How can a small helical protein grip a surface that mixes exposed backbone, small nonpolar side chains, histidines and charges of both signs? This site poses that problem across the loops and strands of a bacterial Rieske (2Fe-2S) protein, possibly one domain of it.

Target: MSEFVAVAQADSVAEGEGRTVEVRGRRFALWRVEGAFHAIDDACPHRGGPLGAGVLQDGRVHCPLHGWAFDPRTGACLSNPERPVACYPTKVEDGVVWIDLQSSQNV

Starting minibinder, 79 residues: GGEEEEERRAFLRYEKLVFEEIMKYINSGERERGLKFLIRQLRIWLKRAPLSPEEREEKRRMLEEVRREYEEVRRRAAQ

Predicted structure:
């Protein structure tokens, strides 16, 4: 059963930008890539660094502590394939970005 | 150990990515975005990175300088 919750105004996130968003006590990294929004868990599985505060380079989100690289579309970790992060469906309705808290992958 | 040295090298590689990202902002005329991004990184490092006392003081001074520059850029943009 899906459960979409509002997390940001779409025009508050520029192309190639990310941010940490917190909803119901959970933190997510929300990234805008090629016009689409992608949501993954914010805590890097290595040392807990905030993935929403990192660098997007060549389509990969890099954790700000040790640079572990993640695909924001899938949650795959390129630096260690055995340690992905969950990713969550997103949508934009009436200028608002929503994350589906119930339909995560890699959980 | 070798593991601690590897983590140090990984951090230094990330630090290099940060400065490369800032240069992209400068080259595209987005200095304000670059400064804001650097402030974010410095705050994370000061809070979470295992810095020596000298490194921590250096990062703290840099944060103060970057914050002043950020405010000046915003002030000029508001003109």
């Amino acid at each position: 059963m899906s459960e979409f919750v509002a997390v940001a105004q779409a025009d508050s996130v520029a192309e190639g930008e990310g941010r940490t968003v917190e909803v119901r006590g959970r933190r997510f990294a929300l990234w805008r890539v090629e016009g689409a929004f992608h949501a993954i868990d914010d805590a890097c599985p290595h040392r807990g660094g905030p993935l929403g505060a990192g660098v997007l380079q060549d389509g990969r989100v890099h954790c700000p502590l040790h640079g572990w690289a993640f695909d924001p579309r899938t949650g795959a970790c390129l630096s260690n394939p055995e340690r992905p992060v969950a990713c969550y469906p997103t949508k934009v309705e009436d200028g608002v970005v929503w994350i589906d808290l119930q339909s995560s992958q890699n959980v | 150990g070798g593991e601690e040295e590897e983590e140090r090298r990984a951090f230094l590689r990330y630090e290099k990515l940060v400065f490369e990202e800032i240069m992209k902002y400068i080259n595209s005329g987005e200095r304000e975005r670059g400064l804001k991004f650097l402030i974010r990184q410095l705050r994370i490092w000061l809070k979470r990175a295992p810095l020596s006392p000298e490194e921590r003081e250096e990062k703290r001074r840099m944060l103060e300088e970057v914050r002043r520059e950020y405010e000046e850029v915003r002030r000029r943009a508001a003109q």

Every structure and effect on binding here is computed, not measured. Each candidate makes one swap in the incumbent, the best binder so far, and only a predicted gain carries forward.

## Candidate 1

Problem: Binder R33, on helix 2, grazes target A14, E15 and E17. What does R33→N do?

Solution: It brings a large predicted loss, with no reliable pose. The faint original contacts hardly explain this, though arginine's reach and charge may matter near the glutamates.

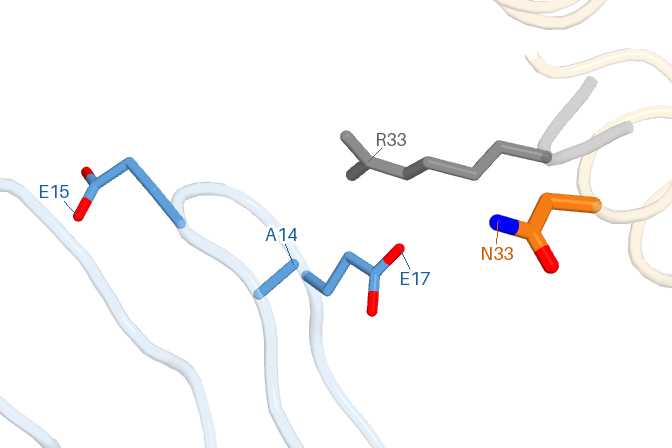
R33→N, with the old side chain gray, the new one orange, and target A14, E15 and E17 blue. In every panel, a dashed line is a polar contact in that particular model; the text counts only contacts that most of the models share.

## Candidate 2

Problem: Binder E7, on helix 1, forms a salt bridge with target R47. How does E7→Y fare?

Solution: It is predicted to weaken binding. Tyrosine lies against target H46, R47 and H66 and hydrogen-bonds to H66, which apparently cannot replace the charge pair.

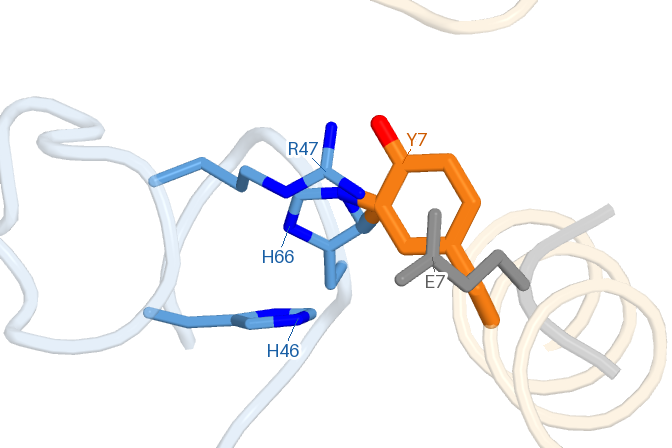
E7→Y beside target H46, R47 and H66.

## Candidate 3

Problem: Binder loop residue E30 has no lasting target contact. What follows from E30→R?

Solution: A predicted gain makes this the incumbent. Arginine brushes target E17, and binder E3 gains a salt bridge with target R47. Reversing the charge probably suits the acidic patch nearby.

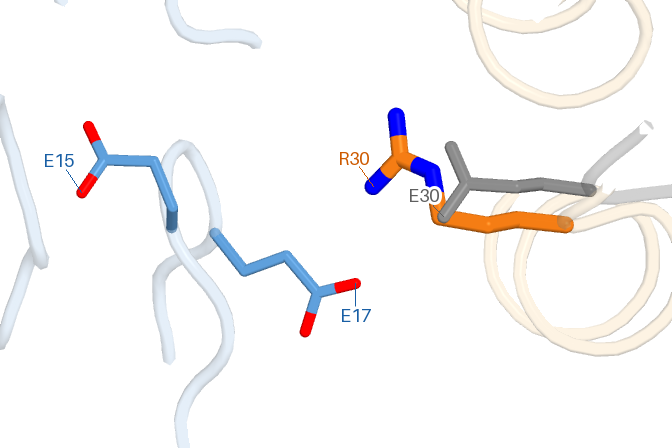
E30→R near target E15 and E17.

## Candidate 4

Problem: Binder I44, on helix 2, rests on target P64. What happens with I44→Y?

Solution: The predicted loss is large, and the binder cannot be placed with confidence. Tyrosine may be too bulky for this nonpolar contact.

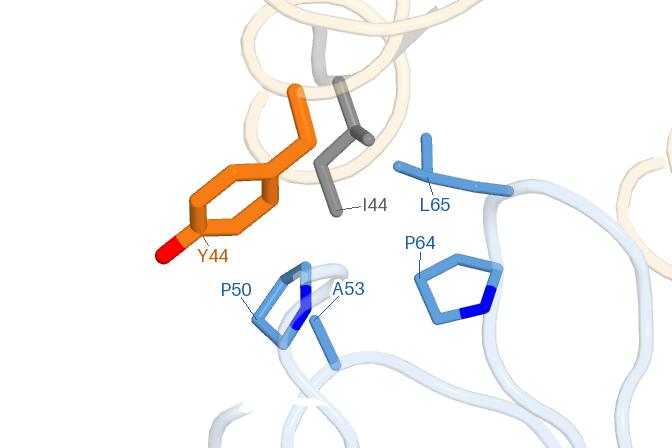
I44→Y with target P50, A53, P64 and L65.

## Candidate 5

Problem: Binder R40, on helix 2, lies against target A53. What does R40→F change?

Solution: It is predicted to weaken binding sharply, leaving the pose uncertain. A rigid ring may fit poorly where a flexible chain can touch alanine while keeping its charged tip in water.

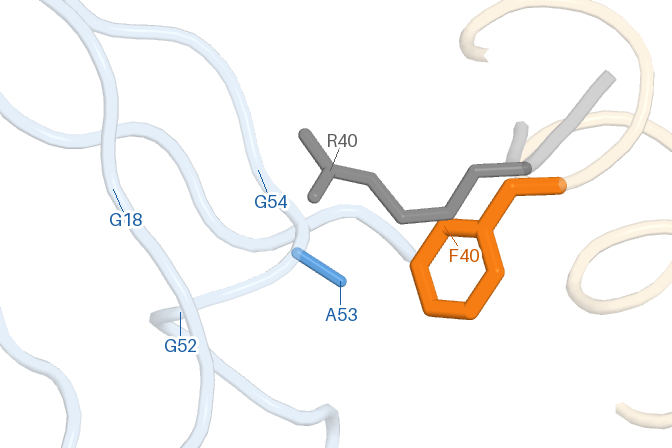
R40→F with target G18, G52, A53 and G54.

## Candidate 6

Problem: Binder K24, on helix 1, only skims target Q57. What comes of K24→T?

Solution: A large predicted loss results. Threonine makes no stable contact, and binder Y25 loses its hydrogen bond to target E17, although binder E7 now touches target H46. Threonine's branching may unsettle the helix beside Y25.

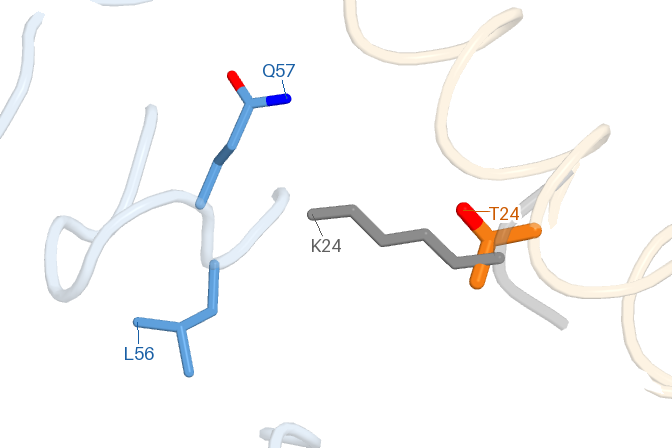
K24→T near target L56 and Q57.

## Candidate 7

Problem: Binder E7 pairs with target R47 and, in the incumbent, also touches target H66. How does E7→Q compare?

Solution: It is predicted to weaken binding greatly, and no dependable pose emerges. Glutamine keeps the shape but drops the charge, so this result and tyrosine's both suggest that the salt bridge matters.

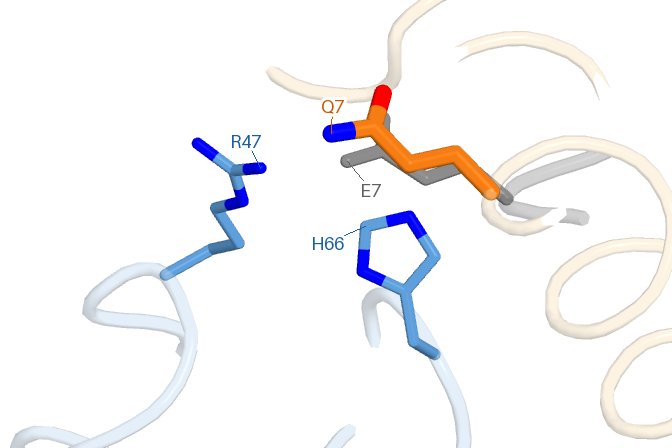
E7→Q beside target R47 and H66.

## Candidate 8

Problem: In the incumbent, binder R33 forms a salt bridge with target E17. What about R33→W?

Solution: The swap gives a large predicted loss. Tryptophan touches and hydrogen-bonds to target E17, and binder E7 and L17 add contacts, but binder E20 and Y25 lose hydrogen bonds to target Q57 and E17. Lost charge and added bulk probably both contribute.

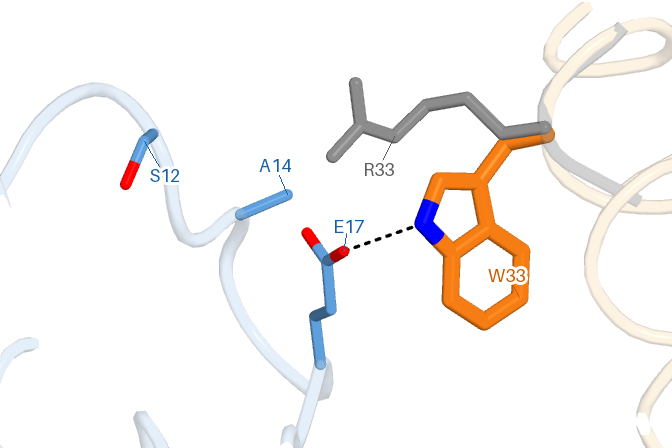
R33→W with target S12, A14 and E17.

## Candidate 9

Problem: Binder E21, on helix 1, sits against target V55. What is the effect of E21→R?

Solution: Predicted binding is about unchanged. Arginine hydrogen-bonds to the backbone of target L56, while binder E20 loses its bond to target Q57. The two may cancel.

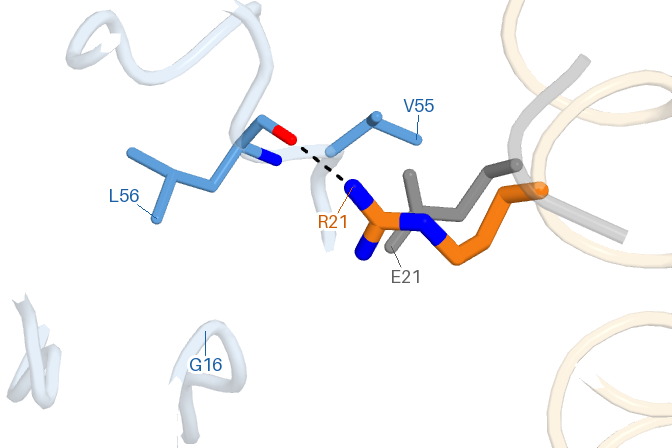
E21→R with target G16, V55 and L56.

## Candidate 10

Problem: Binder R30 lightly touches target E17 from the loop. Where does R30→D lead?

Solution: It leads to a predicted loss. Aspartate holds no steady contact and, like the original glutamate, probably repels the target's nearby acids.

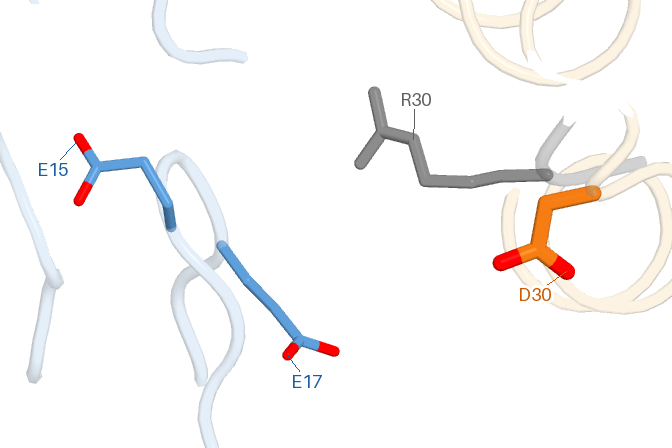
R30→D near target E15 and E17.

## Candidate 11

Problem: Binder E21 still rests on target V55. How does E21→Q fare?

Solution: It is predicted to strengthen binding and becomes the incumbent. Glutamine only grazes target V55 and L56, and binder E3 loses its salt bridge with target R47. Contacts do not explain the gain, but a neutral side chain may suit this nonpolar spot better than either charge.

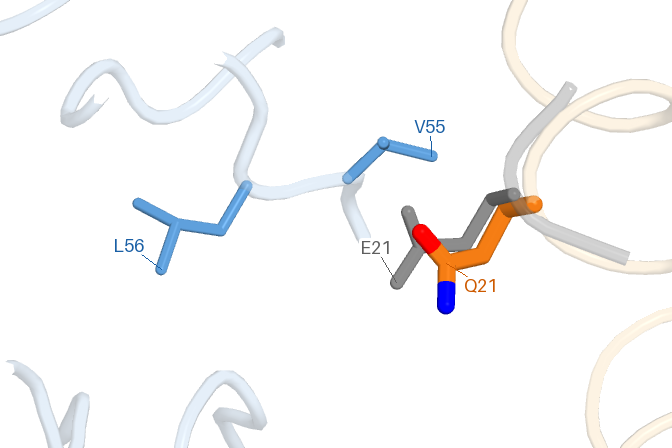
E21→Q beside target V55 and L56.

## Candidate 12

Problem: Binder R33 pairs with target E17. What does R33→K do?

Solution: Predicted binding holds level, so arginine stays. Lysine lies against target E17 and keeps the salt bridge, suggesting that either long, positive side chain serves.

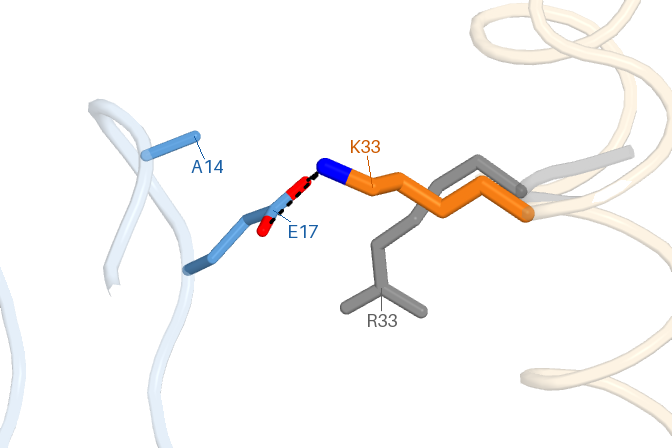
R33→K with target A14 and E17.

## Candidate 13

Problem: Binder Y14, on helix 1, covers target V55, H62, C63, P64 and G67. What follows from Y14→K?

Solution: A large predicted loss follows, without a trustworthy pose. Placing a charge against this patch probably costs hydration with no acidic partner to repay it.

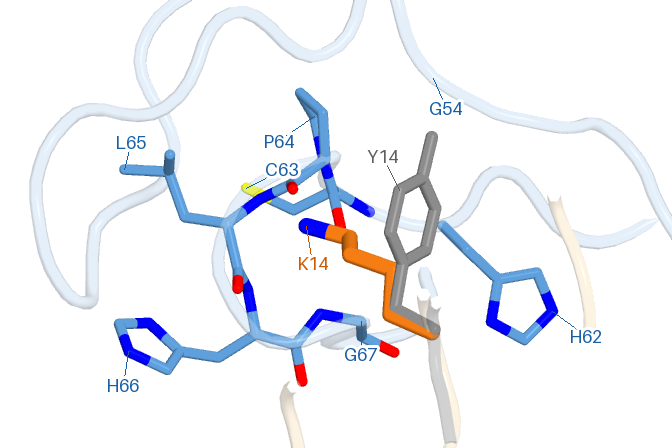
Y14→K laid onto the earlier design's pose, with target G54 and H62 through G67.

## Candidate 14

Problem: Binder R33 retains its salt bridge to target E17. How does R33→Y compare?

Solution: It is predicted to weaken binding. Tyrosine merely leans on target E17, and binder Y25 loses its hydrogen bond there, though binder E3 pairs with target R47 again. Every neutral replacement tried here loses, which points to charge.

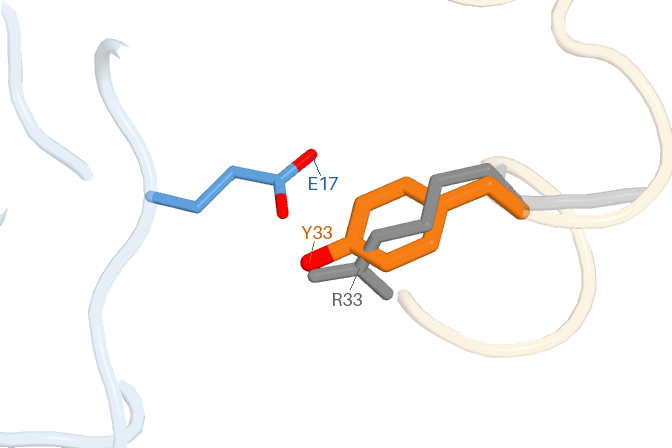
R33→Y beside target E17.

## Candidate 15

Problem: Binder R48, on helix 2, hydrogen-bonds to the backbone of target R47 and G48 and touches target L65. What happens with R48→K?

Solution: The prediction scarcely moves. Lysine keeps the L65 contact without the hydrogen bonds, which may add little because water can satisfy the same groups.

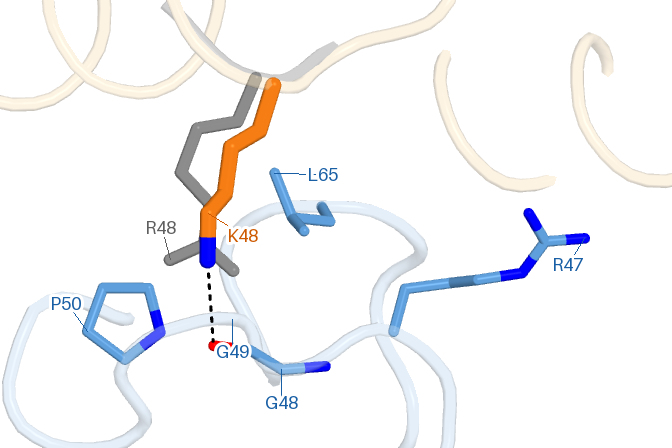
R48→K with target R47 through P50 and L65.

## Candidate 16

Problem: Binder Y14 spans target V55, H62, C63, P64 and G67. What about Y14→I?

Solution: The result is a predicted tie, and tyrosine stays. Isoleucine meets target C63, P64, H66 and G67. Set beside lysine, this suggests that nonpolar bulk matters more than the ring itself.

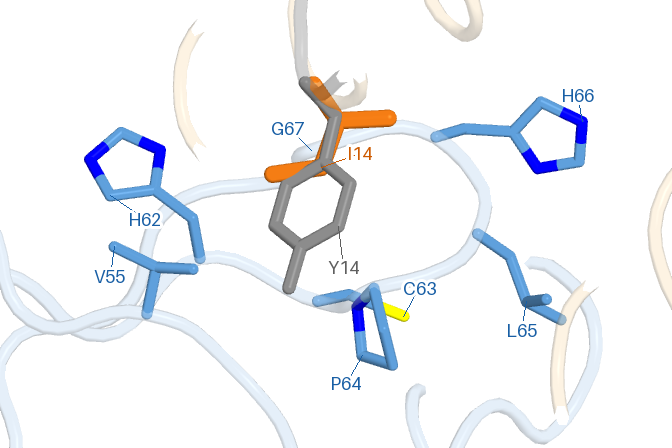
Y14→I with target V55 and H62 through G67.

## Candidate 17

Problem: Binder A10, on helix 1, sits against target H66. What does A10→G change?

Solution: It yields a predicted gain and a new incumbent. Glycine just brushes target H66 and G67, while binder Y14 reaches target G54 and binder P50 meets target H66. Removing the methyl may let the surfaces settle closer, outweighing glycine's usual cost in a helix.

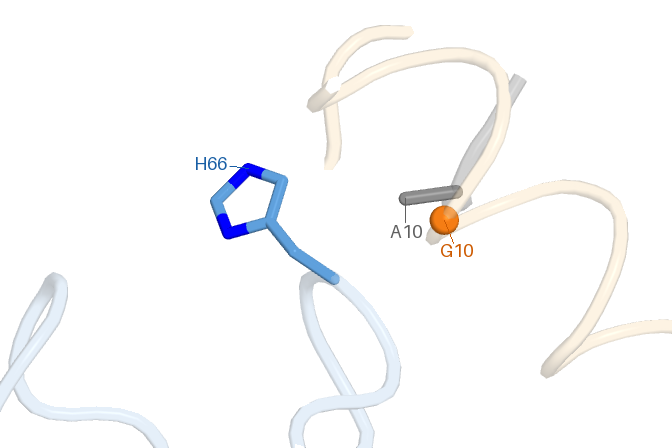
A10→G beside target H66.

## Candidate 18

Problem: Binder R48 still bonds to the backbone of target R47 and G48 and touches target L65. What comes of R48→Q?

Solution: Predicted binding stays much the same. Glutamine keeps the L65 contact, and binder I44 gains one with target P50. Neither the charge nor the hydrogen bonds appear essential.

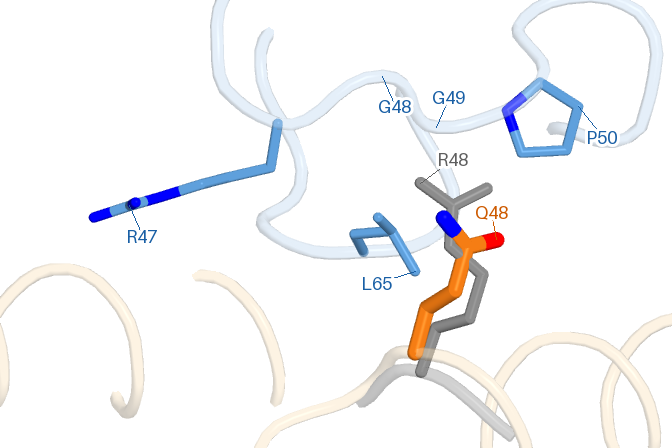
R48→Q with target R47 through P50 and L65.

## What this target wants

The best design is candidate 17, carrying A10→G + E21→Q + E30→R, a large predicted gain over the start with a confidently modelled interface.

Final sequence: GGEEEEERRGFLRYEKLVFEQIMKYINSGRRERGLKFLIRQLRIWLKRAPLSPEEREEKRRMLEEVRREYEEVRRRAAQ

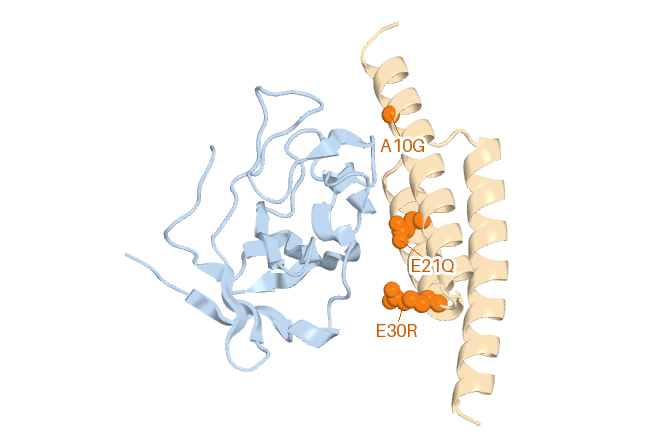
The final complex, with the target pale blue, the binder pale orange and the side chains that differ from the start as orange spheres.

The predictions favor a nonpolar center flanked by matched charges. Around target P64, they favor tyrosine or isoleucine at binder position 14 and isoleucine at 44, with glycine at 10 beside target H66. Binder L17, F37, Q41 and W45 also line the interface but are untested.

On one flank, target R47 is best met by glutamate at binder position 7. On the other, target E17 is best met by arginine at binder position 30 and arginine or lysine at 33, alongside the hydrogen bond from binder Y25. Glutamine is favored at binder position 21, while 48 accepts arginine, lysine or glutamine.

In the binder, the predictions argue against neutralizing 7 or 33, an acid at 30, lysine at 14, threonine at 24, phenylalanine at 40 and tyrosine at 44. At positions 7 and 33, the new contacts of an aromatic ring do not make up for a lost salt bridge.